User: A tryptophan sits on a strand at the site where this 71-residue minibinder meets its target, an SseB-like type III secretion system protein from Actinomycetes.

Target: MTSAARPDLSSVMTMIDPSWEPSEDGELPPLEAVVGGWFVDRHGDVERFEPNPAYQPSRPGSPTDPVDAAVGLVVHGKLDAGELVAVMRHAVFAVAVDENRDAVVAPAPDGVPSLLVATAPAHQQRVDVAGWIGLTFDHLAAILPAEDVDVLLNPGAPASVRVDAGALKQAR

Starting binder: SIAFRVAEESGYRVIPLTFEQLEELFEDFLEEVQRIFEELGLDFEALKEELEEEFDEFIEALEERAERARR

Predicted starting complex, target first:
Amino acid sequence: MTSAARPDLSSVMTMIDPSWEPSEDGELPPLEAVVGGWFVDRHGDVERFEPNPAYQPSRPGSPTDPVDAAVGLVVHGKLDAGELVAVMRHAVFAVAVDENRDAVVAPAPDGVPSLLVATAPAHQQRVDVAGWIGLTFDHLAAILPAEDVDVLLNPGAPASVRVDAGALKQAR
Amino acid sequence: SIAFRVAEESGYRVIPLTFEQLEELFEDFLEEVQRIFEELGLDFEALKEELEEEFDEFIEALEERAERARR
């Protein structure tokens, strides 16, 4: 079977940096303004967000991805925890690991033991750990220890929040 | 989608692009970076290969989801 024709539903919903505005209707953004994209199937279901490696954030503190944006909204009282988890379902994460590649557990700022989780490579640089493992949301929820260990998103970032392990497990 | 709403509330546009349009944007991007490297007298070939590999991985990841959604 030839694959000469792409389906009409092969569009990618892309997240575009606010520093870019079209100068005329239908103008396309430059690639470096594209944060990344989601594929949306014919049923309207949103697939996992894929970050664009060419993205260059326009401002200090610009969100690196949709989850980072959601954390910022939570911090400012514009989004609740359930909504944050709903955005997380469409994302990939990096979990901090030690030299044996076991997940690192450290106290969040409020003292609660937490996995250290980055939503993008830019957030890994603030955390002094041996390495990182990339995980989908379902895999992250599955590896949470039974011992009430939460998730600390983007440790040390201006927009950082601790997410309850129960909320993550209940979301899937 | 809540993810789209979050992006828009944060000041980001959410725009549909086809795979063909994304590839066109990448070609435009490479031309611009090459022009900058030529102005600086720098060799672009190694970076070009690196950028092509990274972009191909990005596109392949999105295409994998499109194929899975059709099953």

What kind of evidence is there?

Model: All structures and outcomes are computed, not measured. Each round is compared with the template, the best design so far.

User: Binder Ile15 hydrogen-bonds to target Thr14 through its backbone and touches Ile16. Is Ile15→Leu a predicted gain, loss or wash?

Model: A wash, so the template stays. Leucine keeps the strand pairing and reaches target Pro29, apparently an equivalent nonpolar fit.

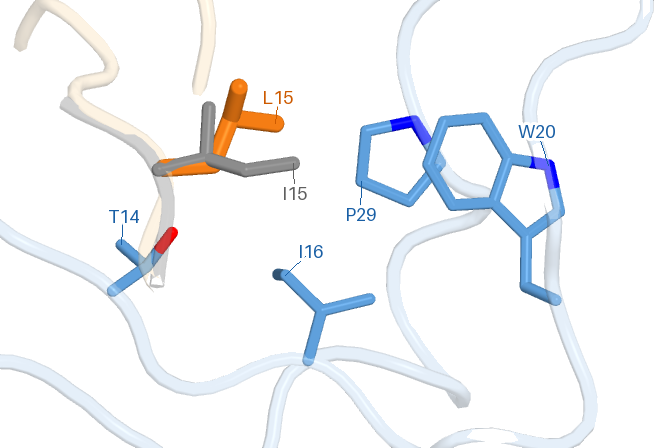
Ile15→Leu near target Thr14, Ile16 and Pro29, with the old side chain gray, the new one orange and target residues blue. In every panel, a dashed line is a polar contact in that particular model; the text follows the consensus of the predictions, so the two can differ.

User: Binder Gln21 meets target Leu28, Glu54 meets target Pro53, and Arg70 has no stable partner. How does the Gln21→Ala, Glu54→Leu, Arg70→Tyr variant compare?

Model: It is predicted to bind more weakly. Leu54 keeps Pro53 and Tyr70 finds target Pro7, but Ala21 only grazes Leu28. That lost coverage may contribute.

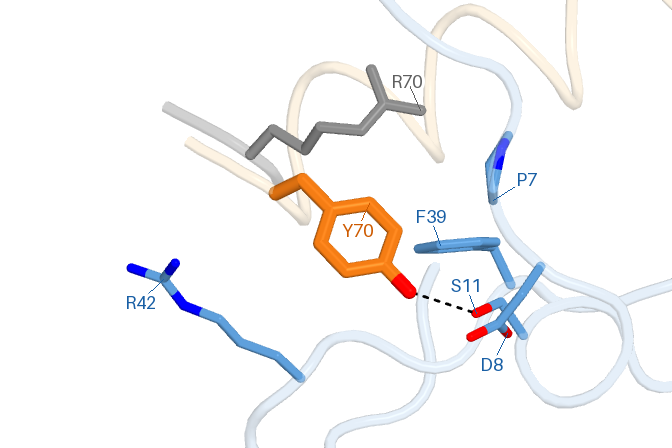
Arg70→Tyr near target Pro7, Phe39 and Arg42.

User: Binder Phe4 contacts target Met13, Trp38, Val40 and Val46; Leu62 contacts Val12 and Glu50; Arg68 salt-bridges Glu47. Do Phe4→Tyr, Leu62→Ala and Arg68→Lys strengthen predicted binding?

Model: No, it weakens. Tyr4 loses Val40, Ala62 trades its partners for target Phe39, and Lys68 drops the salt bridge. Any of these could be responsible.

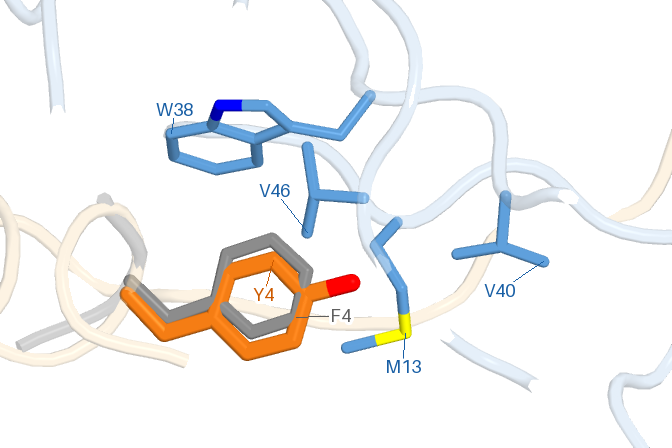
Phe4→Tyr near target Met13, Trp38, Val40 and Val46.

User: Binder Ala61 rests against target Glu50. Is modelled binding enhanced by Ala61→Gly?

Model: No, it is essentially unaltered, and the template stays. Glycine only skims Glu50, suggesting the methyl group adds little.

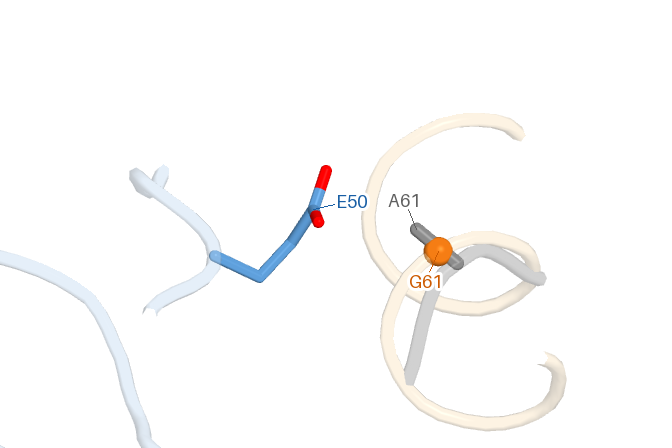
Ala61→Gly beside target Glu50.

User: Binder Ile2 touches target Glu83, Ala86 and Val87; Leu25 touches Leu28 and Leu31; Phe58 spans Glu50 through Pro53. Are Ile2→Leu, Leu25→Lys and Phe58→Leu together enhancing, neutral or detrimental?

Model: Strongly detrimental to predicted affinity. Leu2 loses Ala86, and Leu58 makes only glancing contact. Lys25 hydrogen-bonds to Leu28's backbone and reaches Pro29 but leaves Leu31. Thinner nonpolar packing is a plausible cause.

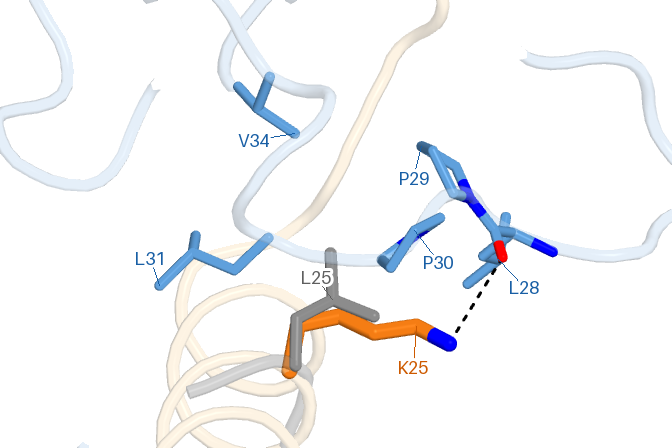
Leu25→Lys near target Leu28, Pro29 and Leu31.

User: Binder Tyr12 lies among target Met15 through Pro18, Val35 and Pro63, hydrogen-bonding to Pro63's backbone. Gain, loss or wash for Tyr12→Phe?

Model: A predicted gain, making this the template. The ring keeps its neighbors without the hydrogen bond, and binder Ile15 reaches target Pro29. In this largely nonpolar pocket, the hydroxyl may not repay the cost of shedding water.

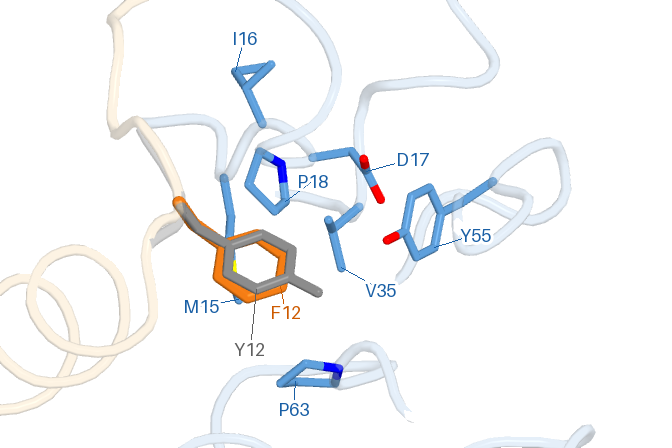
Tyr12→Phe near target Met15, Pro18, Val35 and Pro63.

User: With binder Phe12 in that pocket and Ile2 against target Glu83, Ala86 and Val87, how do Ile2→Glu and Phe12→Tyr fare?

Model: Modelled binding is weaker. Tyr12 restores the hydrogen bond but reverses the earlier gain. Glu2 loses Val87 and brings a negative charge close to Glu83, possibly adding repulsion.

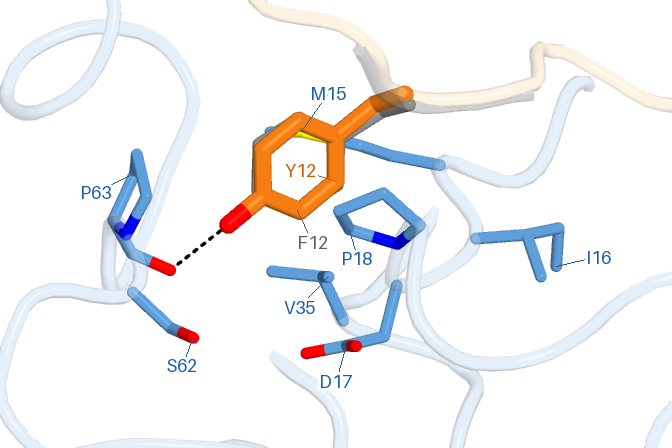
Phe12→Tyr near target Met15, Pro18, Val35 and Pro63.

User: Binder Ala3 touches target Trp38; Ile15 meets Thr14, Ile16 and Pro29; Arg65 contacts Phe39 and Arg48 and salt-bridges Glu50. Do Ala3→Ile, Ile15→Leu and Arg65→Met bring stronger binding?

Model: Yes, by prediction, and all three enter the template. Ile3 extends from Trp38 to target Pro66 and His90. Met65 keeps its neighbors, losing both the salt bridge and the like charge beside Arg48. Leu15 keeps its contacts and was neutral alone, so added packing at 3 or relieved repulsion at 65 seems likelier to matter.

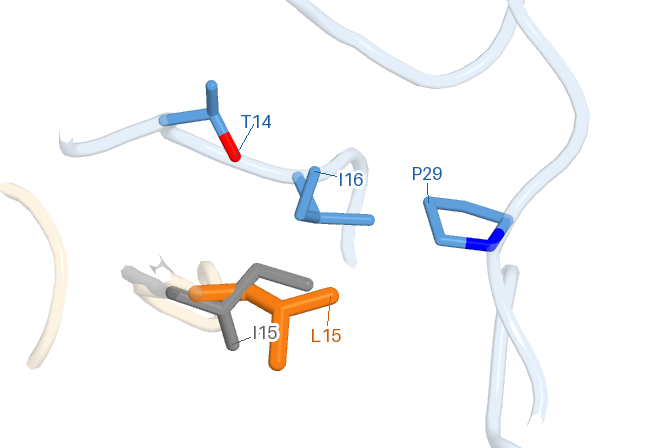
Ile15→Leu near target Thr14, Ile16 and Pro29.

User: Binder Ser10 brushes target Ala69 and Leu73, Phe12 fills its pocket, and Arg13 pairs backbones with Ile16 while touching Trp20 and Pro22. Is binding enhanced by Ser10→Asn, Phe12→Arg and Arg13→Ile?

Model: No, predicted binding is greatly diminished. Asn10 has no lasting partner, and Arg12 retains only Pro18 and Pro63. Ile13 keeps the pairing but trades Trp20 and Pro22 for Ile16 and Glu21. A charge replacing the pocket's ring is a likely contributor.

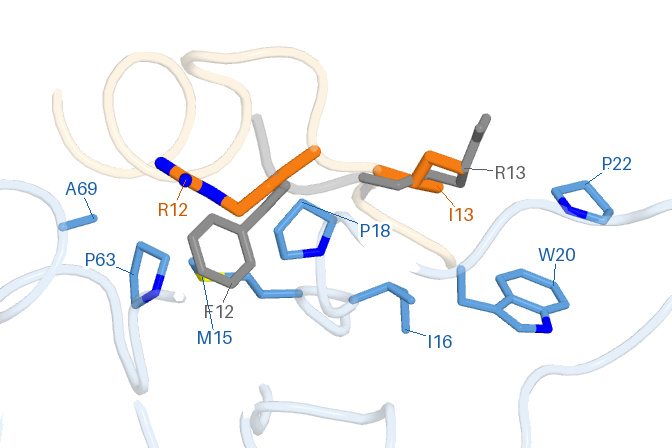
Phe12→Arg and Arg13→Ile near target Met15, Ile16, Pro18, Trp20 and Pro63.

User: Binder Leu47 makes no regular target contact, while Ala66 touches target Phe39. How would you classify Leu47→Val with Ala66→Gln?

Model: Neutral for predicted affinity, so neither is kept. Val47 stays off the interface. Gln66 keeps Phe39 and hydrogen-bonds to target Leu9's backbone, perhaps merely replacing a bond to water.

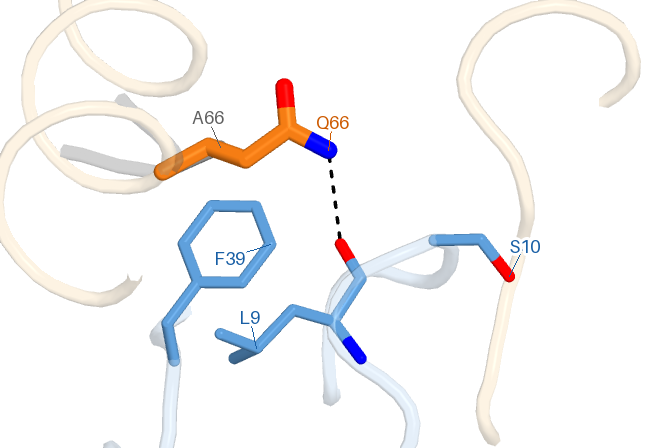
Ala66→Gln near target Leu9, Ser10 and Phe39.

User: Binder Arg5 salt-bridges target Glu83, and Leu22 sits against target Val12. Are Arg5→His and Leu22→Glu a gain, loss or wash?

Model: A large predicted loss. His5 forms no persistent contact, and Glu22 scarcely reaches Val12. Both the broken salt bridge and a charge facing a nonpolar residue could hurt.

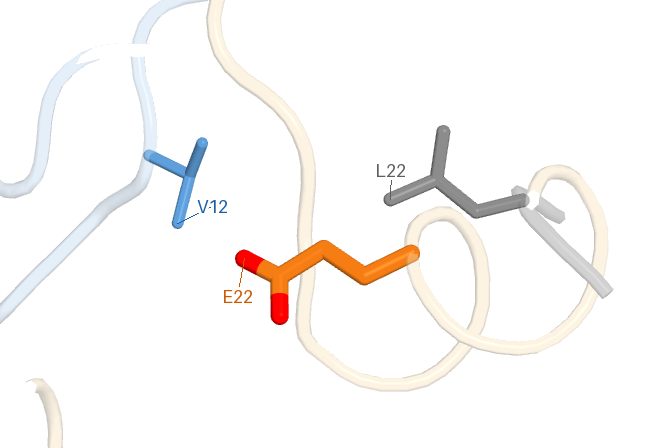
Leu22→Glu beside target Val12.

User: Binder Ser1 grazes target Trp38 and Val46; Leu15 meets Thr14, Ile16 and Pro29; Met65 meets Phe39, Arg48 and Glu50. Describe binding with Ser1→Phe, Leu15→Thr and Met65→His.

Model: It is expected to be much weaker. Phe1 settles against target Gly44 and Val46, and His65 adds Glu47 and a hydrogen bond to Glu50. Thr15 stays paired but loses Pro29. The contacts don't readily explain so large a drop.

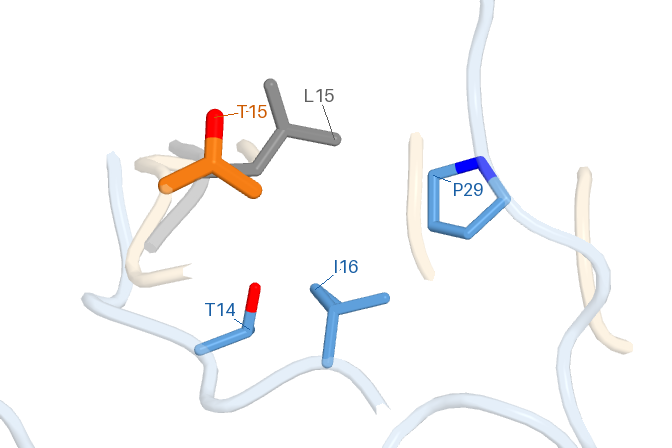
Leu15→Thr near target Thr14, Ile16 and Pro29.

User: Binder Ile2 touches target Ala86 and Val87, Pro16 skims Ser11 through Met13, and Arg68 salt-bridges Glu47. Do Ile2→Glu, Pro16→Met and Arg68→Asp tighten binding?

Model: No, modelled binding weakens. Met16 sits more firmly against Ser11 and Met13, but Glu2 loses Val87, and Asp68 puts a like charge beside Glu47. The acids plausibly outweigh the added packing.

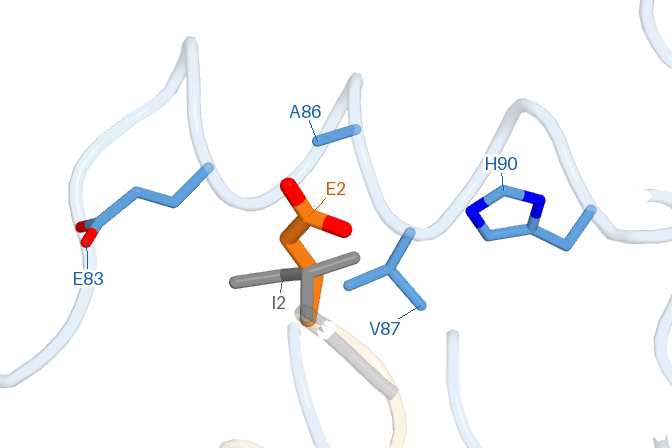
Ile2→Glu near target Glu83, Ala86, Val87 and His90.

User: In the current template, neither binder Phe4 nor Glu63 holds a consistent target contact. Is binding enhanced by Phe4→Glu and Glu63→Arg?

Model: Yes, predicted binding is enhanced, and both join the template. Glu4 only brushes target Trp38 and Arg63 stays clear, while binder Ile3 gains target Phe49. The effect may be indirect; the substituted residues' contacts don't explain it.

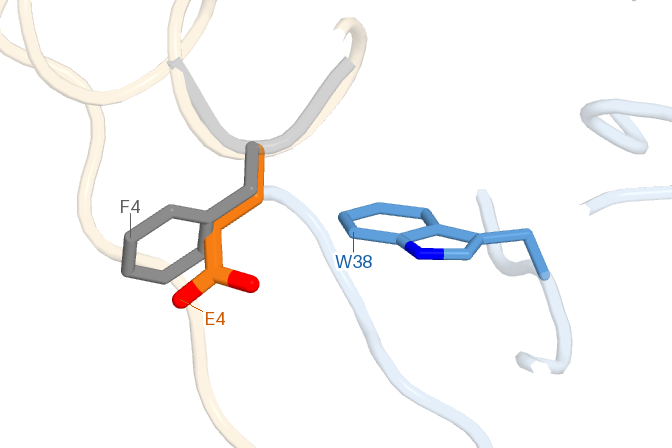
Phe4→Glu beside target Trp38.

User: Binder Leu15 meets target Thr14, Ile16 and Pro29, and Phe58 covers Glu50 through Pro53. Are Leu15→Asn and Phe58→Leu enhancing, neutral or detrimental?

Model: Strongly detrimental in the prediction. Asn15 stays paired but loses Pro29, Leu58 loses Pro51 and Pro53, and binder Phe55 leaves target Leu31. Both substitutions shed proline contacts, so either could contribute.

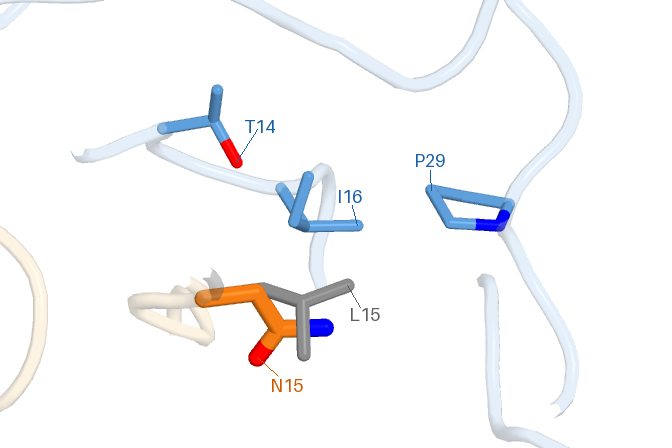
Leu15→Asn near target Thr14, Ile16 and Pro29.

User: Which design is best overall?

Model: The template carrying Ala3→Ile, Phe4→Glu, Tyr12→Phe, Ile15→Leu, Glu63→Arg and Arg65→Met. It is predicted to bind far better than the start, with a confidently modelled interface.

Final binder: SIIERVAEESGFRVLPLTFEQLEELFEDFLEEVQRIFEELGLDFEALKEELEEEFDEFIEALREMAERARR

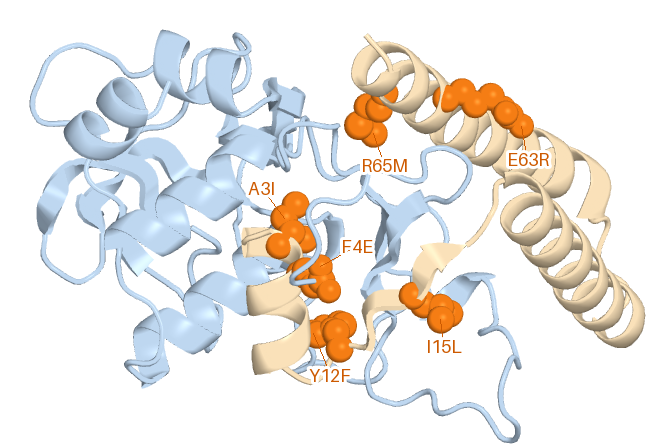
The final complex, with the target pale blue, the binder pale orange and side chains that differ from the start as orange spheres.

User: What does this target want from a binder?

Model: The predictions favor a paired strand surrounded by nonpolar side chains. Binder residues 13, 15 and 17 pair with target Ile16, Thr14 and Val12. The clearest preference, isolated by a single substitution, is phenylalanine over tyrosine at binder position 12.

Other preferences come mostly from combined substitutions and are less certain. On the binder, they favor isoleucine at 2 against target Ala86 and Val87, isoleucine at 3 against Trp38, and leucine or isoleucine at 15. They also favor leucines at 22, 25 and 62, phenylalanine at 58 over target Pro51 and Pro53, and methionine at 65 beside Arg48. Binder Arg5 and Arg68 supply salt bridges to target Glu83 and Glu47.

The predictions disfavor acids at binder positions 2 and 68, charges at 12, 22 and 25, small polar residues at 15, and a smaller side chain at 58. Added side-chain hydrogen bonds bring no evident predicted reward.